The target is a bacterial alpha-D-phosphohexomutase C-terminal domain-containing protein.

Target sequence: MFAEIPKTASTPEIRINSSDERKFAIVSAARDYFASQGYETVDVDGVRLIFPDGWGLVRASNTQPMLSMRFEAESEERLNEIRKLMEDKINELNK

Starting minibinder: MSRAFFEKNFVKYLKRKYGPLERWPIMSLRVYDTYDEDKKDAVAAVIMKKYGPIIREAYDAVMAL

Predicted structure:
Amino acid sequence: MFAEIPKTASTPEIRINSSDERKFAIVSAARDYFASQGYETVDVDGVRLIFPDGWGLVRASNTQPMLSMRFEAESEERLNEIRKLMEDKINELNK
Amino acid sequence: MSRAFFEKNFVKYLKRKYGPLERWPIMSLRVYDTYDEDKKDAVAAVIMKKYGPIIREAYDAVMAL
């Protein structure tokens, strides 16, 4: 971790109910979607979007029928923007 | 070399040489720190595939100070 990094805004774990049958497919579809839109992604455990000023993560729980999300950004405004971007898509896919 | 000295000069090198693009490898390294230990090697591989040459260059430059 880098010293003297600007203060950041973050969320705790955000849990969204899903189903054991669909949870991994939802995350995989989100990963494919965001990659197709040109976002910088890391797909080691779920999908994480990287921005110059923040990141967002969604992954499926291995043990529960739920999705787990976490966000961090250099400002509350950017945090909310990244959250909206990812949460809106996840909610669409989780229908 | 202390961690704080390394980190400050690593960022300084990237800013000087790569300008605005320095934020992408830096944010990637912050992301790496957030993963559990059992996943860090896999995350490092992804990051190094994308930013490895720039990260290695900056690391080498700082270690030569």

Every structure and binding effect we discuss is a computational prediction, with no experimental measurement behind it.

## Variant 1: M27Q

We begin with M27Q, in the binder's second helix, and predicted binding is reduced. Met27 lies against the target's Ile50, Asp53 and Gly54, whereas the glutamine variant cannot be placed on the target with confidence. The side chains are similar in length, so the likely cost is putting a polar amide where a nonpolar chain fits. We keep the starting design.

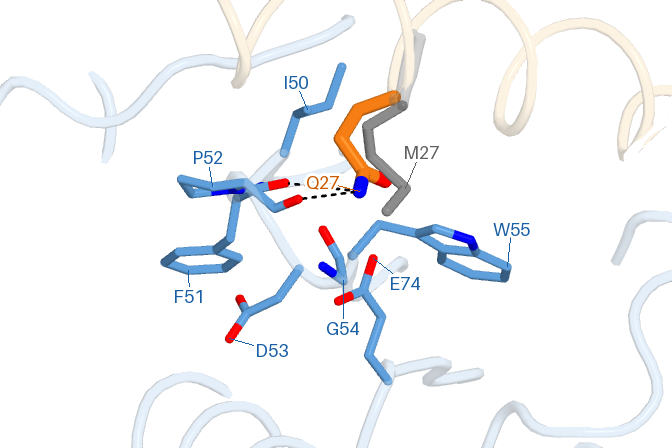
M27Q is shown near target Ile50, Asp53 and Gly54, with the old side chain gray, the new one orange and target residues blue. Only one of the repeated predictions is pictured each time, with dashes for its possible hydrogen bonds; the discussion ignores those that don't recur across predictions.

## Variant 2: R23I and R30I

Together, R23I and R30I are disfavored by the calculation. Both arginines sit in helix 2. Arg23 rests on target Pro52 and forms a salt bridge with Glu74, while Arg30 touches target Ile5 and pairs with Glu72. Isoleucine can supply neither charge, which may explain why no reliable binding pose emerges, though we cannot separate the two mutations.

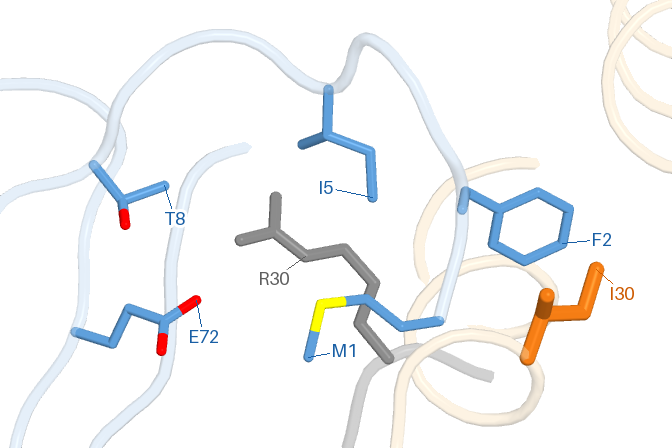
R30I, with the variant laid onto the earlier design's pose, is shown near target Ile5 and Glu72.

## Variant 3: S28Y and D33E

With S28Y and D33E, both in helix 2, predicted binding is improved. Ser28 only grazes target Ile50. Tyrosine reaches farther, lying against the target's Glu40, Val42 and Ile50 and hydrogen-bonding to Glu40. Position 33 just brushes target Met1 before and after. Elsewhere, binder Trp24 gains contact with target Ile50, and binder Lys50 loses a hydrogen bond to the backbone of target Thr41.

The tyrosine is the more plausible source of the gain, although it is not tested alone. Both mutations enter the running best.

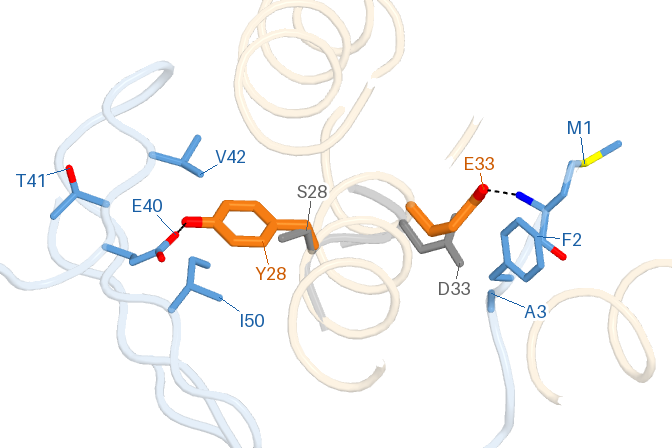
S28Y and D33E are shown with target Met1, Glu40, Val42 and Ile50.

## Variant 4: F10Q and V31L

The pair F10Q and V31L is expected to reduce affinity greatly. Phe10, in helix 1, contacts target Phe2, and Val31, in helix 2, sits against the target's strand residues Arg48, Ile50 and Trp55. The variant has no dependable pose. Glutamine gives up an aromatic contact and leucine may crowd a site that suits valine; either or both could be responsible.

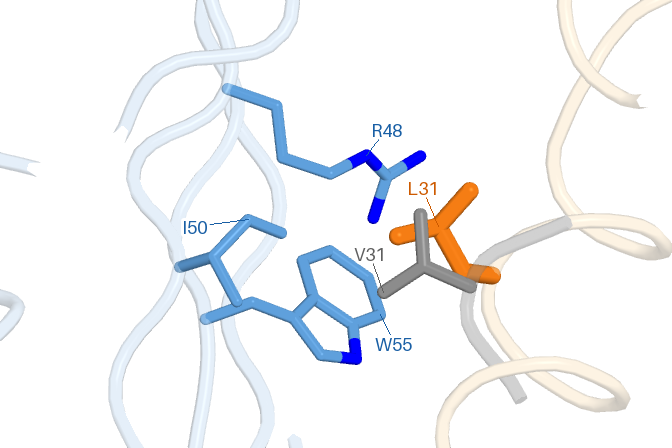
V31L is shown beside target Arg48, Ile50 and Trp55.

## Variant 5: R30H and K50R

Next come R30H and K50R, which the calculation disfavors. Binder Arg30 forms a salt bridge with target Glu72, and binder Lys50, in helix 3, forms one with target Glu40. After mutation, the binder's placement is uncertain. Histidine is shorter than arginine and mostly neutral, so it probably pairs poorly with Glu72. K50R preserves the charge, but its own effect is unknown.

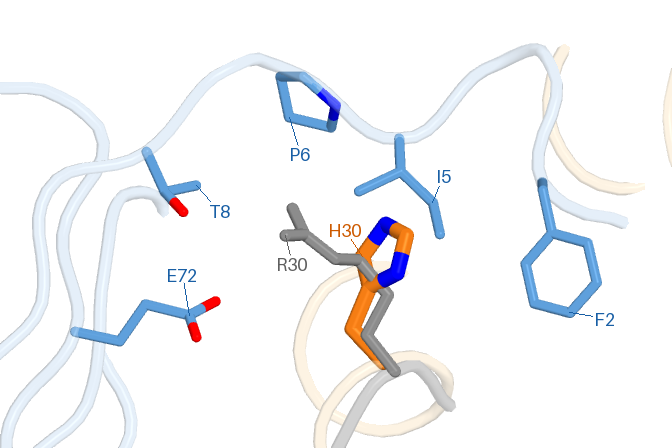
R30H is shown near target Phe2, Ile5 and Glu72.

## Variant 6: W24Y

W24Y, in helix 2, is expected to enhance affinity. Tryptophan and tyrosine contact the same target residues: Glu40, Ile50, Phe51 and Pro52. The smaller ring may fit more comfortably, but the contacts do not explain the gain. Tyr24 joins the running best.

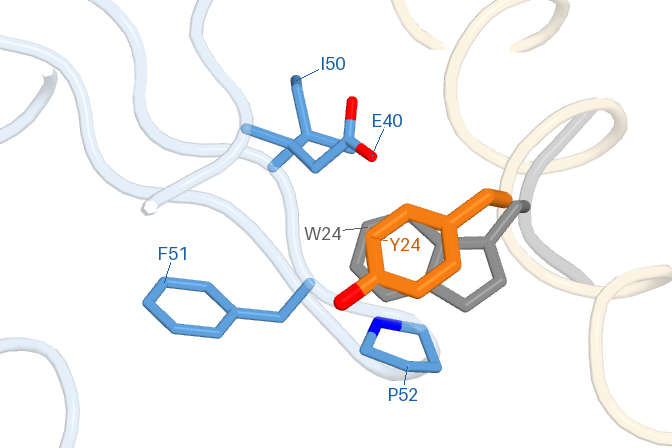
W24Y is shown among target Glu40, Ile50, Phe51 and Pro52.

## Variant 7: R23T and Y24K

Predicted binding is reduced when R23T and Y24K are combined. Thr23 keeps the hydrogen bond that Arg23 makes to the backbone of target Pro52, but loses the packing against that proline and the salt bridge to Glu74. Lys24 still touches target Phe51 and Pro52 and forms a salt bridge with Glu40, while losing the tyrosine's contact with Ile50. The new charge pair apparently cannot make up for the combined losses.

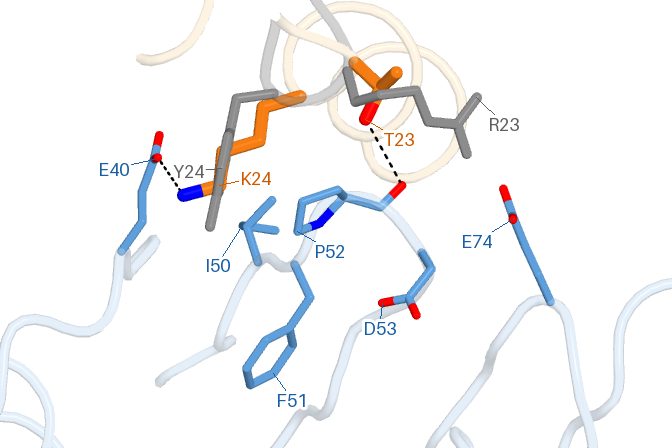
Y24K and R23T are shown with target Glu40, Ile50, Pro52 and Glu74.

## Variant 8: Y24L and Y28E

The calculation strongly disfavors Y24L with Y28E. Both tyrosines cover target Glu40 and Ile50, with Tyr28 also hydrogen-bonding to Glu40, and without them no convincing pose is found. Leucine offers less surface than a ring, and glutamate would bring negative charge toward Glu40. Both are plausible contributors.

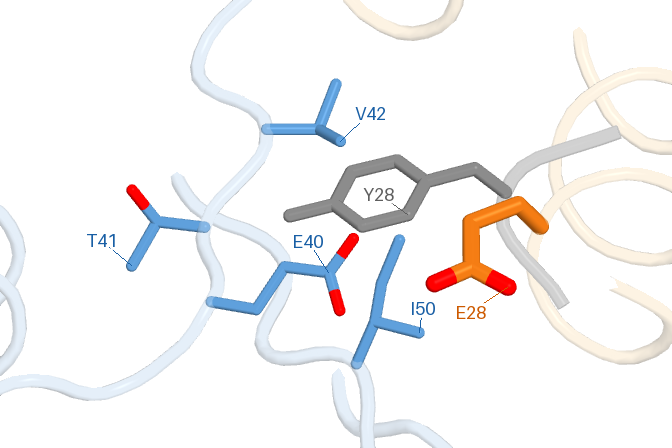
Y28E is shown near target Glu40, Val42 and Ile50.

## Variant 9: Y35S and Y51Q

For Y35S and Y51Q, predicted binding is sharply reduced. Binder Tyr35, in the loop after helix 2, lies against target Val44 and Arg48 and hydrogen-bonds to the arginine. Binder Tyr51, in helix 3, hydrogen-bonds to target Glu40. The variant's binding geometry is unresolved. Serine and glutamine can both form hydrogen bonds, so what is missing may be the reach and rigidity of one or both rings.

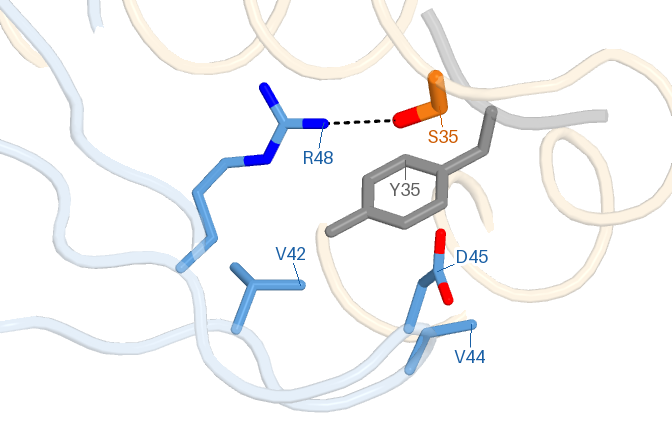
Y35S is shown near target Val44, Asp45 and Arg48.

## Variant 10: Y28H and Y35L

Combining Y28H with Y35L is expected to reduce affinity substantially. In the running best, Tyr28 hydrogen-bonds to target Glu40 and Tyr35 to target Arg48; the variant yields no trustworthy pose. Histidine may be too short for the first bond, and a leucine side chain cannot make the second.

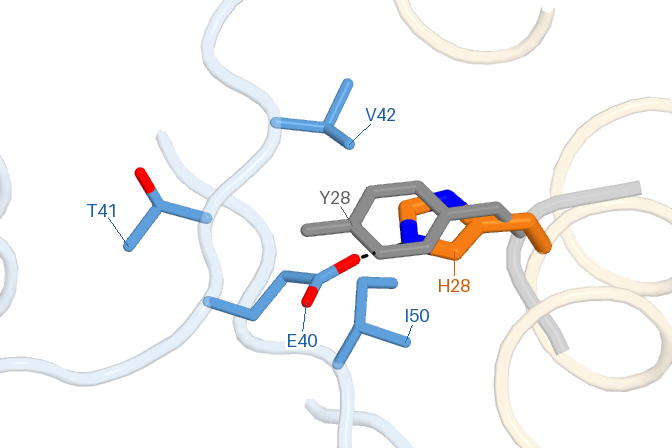
Y28H is shown with target Glu40, Thr41, Val42 and Ile50.

## Variant 11: M27D and K50H

M27D with K50H is heavily disfavored by the calculation. Aspartate would put a negative charge where Met27 meets target Ile50 and Asp53, itself acidic. Histidine at binder position 50 would probably forfeit the salt bridge to target Glu40. These remain chemical inferences, since the modelled complex is too uncertain to inspect.

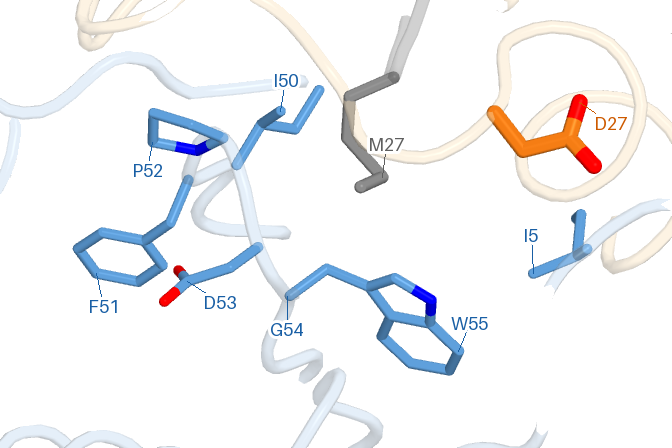
M27D is shown near target Ile50, Asp53 and Gly54.

## Variant 12: R23W and Y24F

After R23W and Y24F, predicted binding is greatly reduced. Trp23 still rests on target Pro52, but lacks the arginine's hydrogen bond to that backbone and its salt bridge to Glu74. Phe24 retains target Glu40, Ile50 and Pro52 and loses Phe51. Every replacement of Arg23 so far has come in a disfavored variant, which suggests its charge matters, but always with a second mutation. Here the missing tyrosine hydroxyl could matter too.

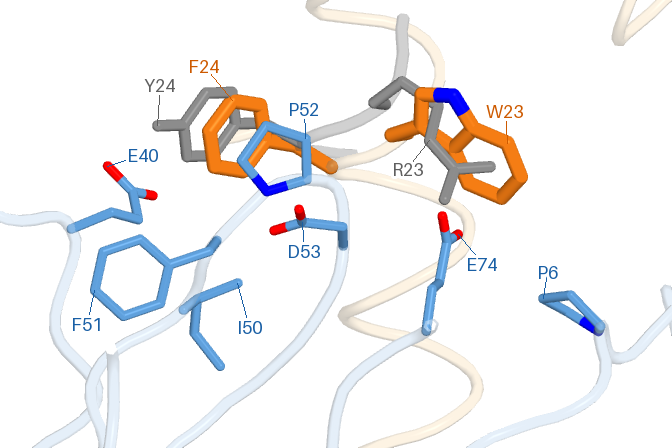
Y24F and R23W are shown with target Glu40, Phe51, Pro52 and Glu74.

## Variant 13: R16K and P25V

R16K, in helix 1, and P25V, in helix 2, are together expected to enhance affinity greatly. Neither position makes lasting contact with the target, before or after. The new contacts appear elsewhere: binder Ile26 meets target Phe2, and binder Val46 meets target Val42.

The effect therefore seems indirect. Replacing proline frees the backbone and restores an amide hydrogen, which might let helix 2 settle differently, but we cannot assign the gain to either mutation. Both are carried into the running best.

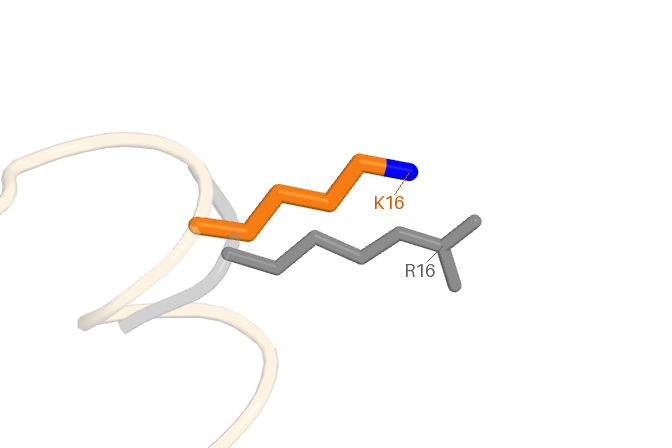
R16K is shown with no target residue close enough to be drawn.

## Variant 14: F10P

With F10P alone, predicted binding is markedly reduced. Phe10 lies against target Phe2, while proline makes no stable contact. Binder Glu7 also loses target Met1 and Phe2, and binder Ile26 loses Phe2. Proline removes the ring and probably distorts helix 1, loosening the hold on the target's N-terminus.

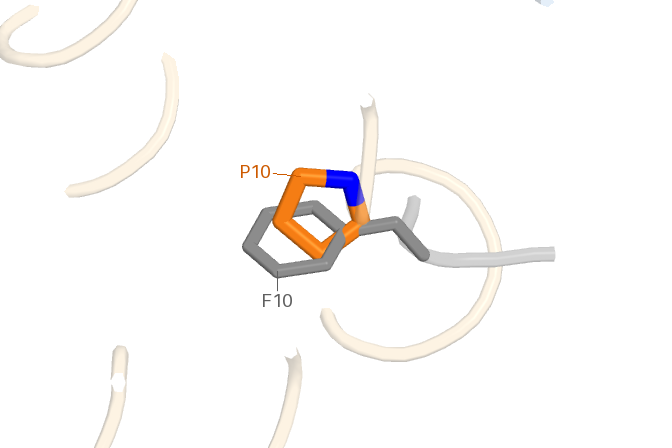
F10P is shown with the old binder laid onto the new pose and no target residue near enough to draw.

## Variant 15: M27S

The single mutation M27S is disfavored by the calculation. Serine hydrogen-bonds to the backbone of target Phe51 and Pro52, but gives up methionine's packing against Ile50, Asp53 and Gly54. Taken with glutamine and aspartate, this suggests that nonpolar bulk is worth more here than polar bonding.

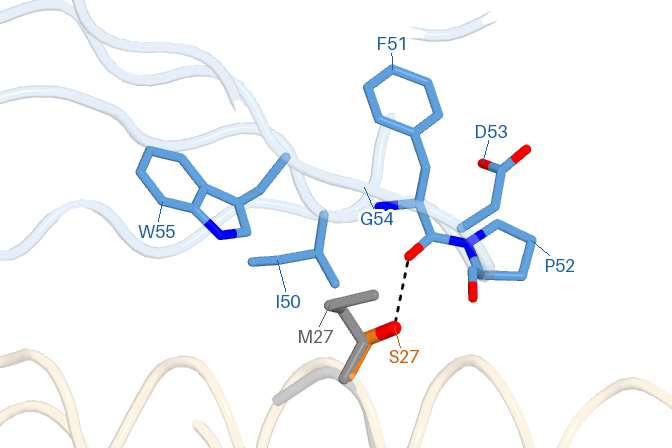
M27S is shown beside the target stretch from Ile50 to Trp55.

## Variant 16: Y28H and K39E

Y28H paired with K39E is expected to reduce affinity by a wide margin. His28 still touches target Glu40 and Ile50, but loses the hydrogen bond to Glu40 and the contact with Val42. In helix 3, Lys39 lies against target Val44 and Asp45, whereas Glu39 brings a like charge close to Asp45. Binder Val46 also loses target Val42. Poorer packing and repulsion may both contribute.

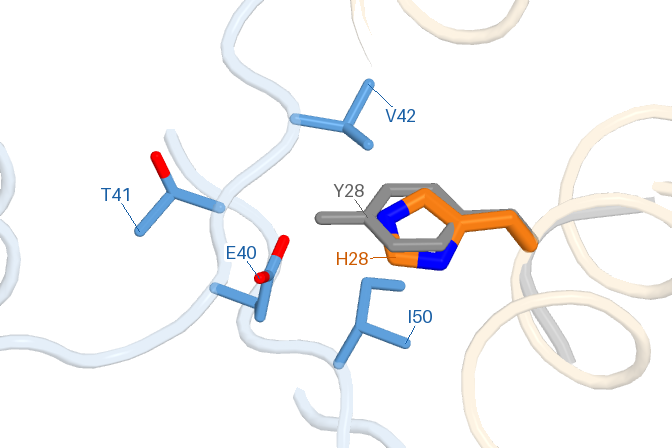
Y28H is shown near target Glu40, Val42 and Ile50.

## What the target wants

The overall best is variant 13, which carries R16K, W24Y, P25V, S28Y and D33E. Its interface is modelled with confidence, and its predicted binding is greatly improved over the start.

Final sequence: MSRAFFEKNFVKYLKKKYGPLERYVIMYLRVYETYDEDKKDAVAAVIMKKYGPIIREAYDAVMAL

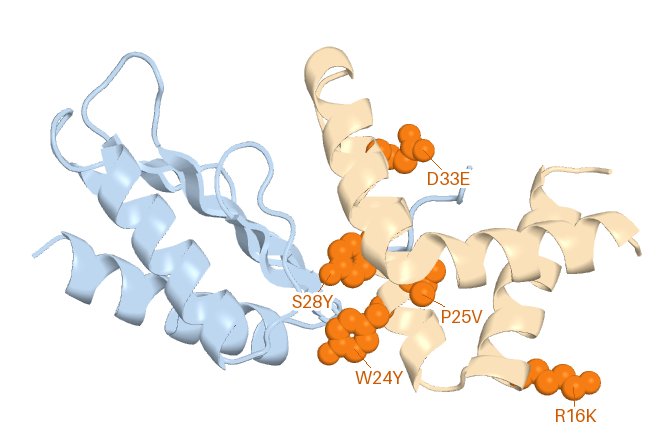
The whole final complex is shown with the target pale blue, the binder pale orange and side chains that differ from the start as orange spheres.

The predictions favor an interface centered on helix 2, with tyrosines at binder positions 24 and 28, nonpolar Met27 and compact Val31 surrounding target Ile50. On the flanks, they favor keeping Phe10 against target Phe2 and Tyr35 against target Arg48. The target's acidic residues appear to suit long, positive side chains: binder Arg23 for Glu74, Arg30 for Glu72, Lys39 for Asp45 and Lys50 for Glu40, which also hydrogen-bonds with binder Tyr28 and Tyr51. Away from the interface, Lys16 and Val25 are favored as a pair.

The calculations argue against polar residues at binder position 27 and proline at position 10. With less certainty, because those mutations come in pairs, they also argue against shrinking the interface tyrosines, removing the positive charges, or placing acidic side chains near the target's own.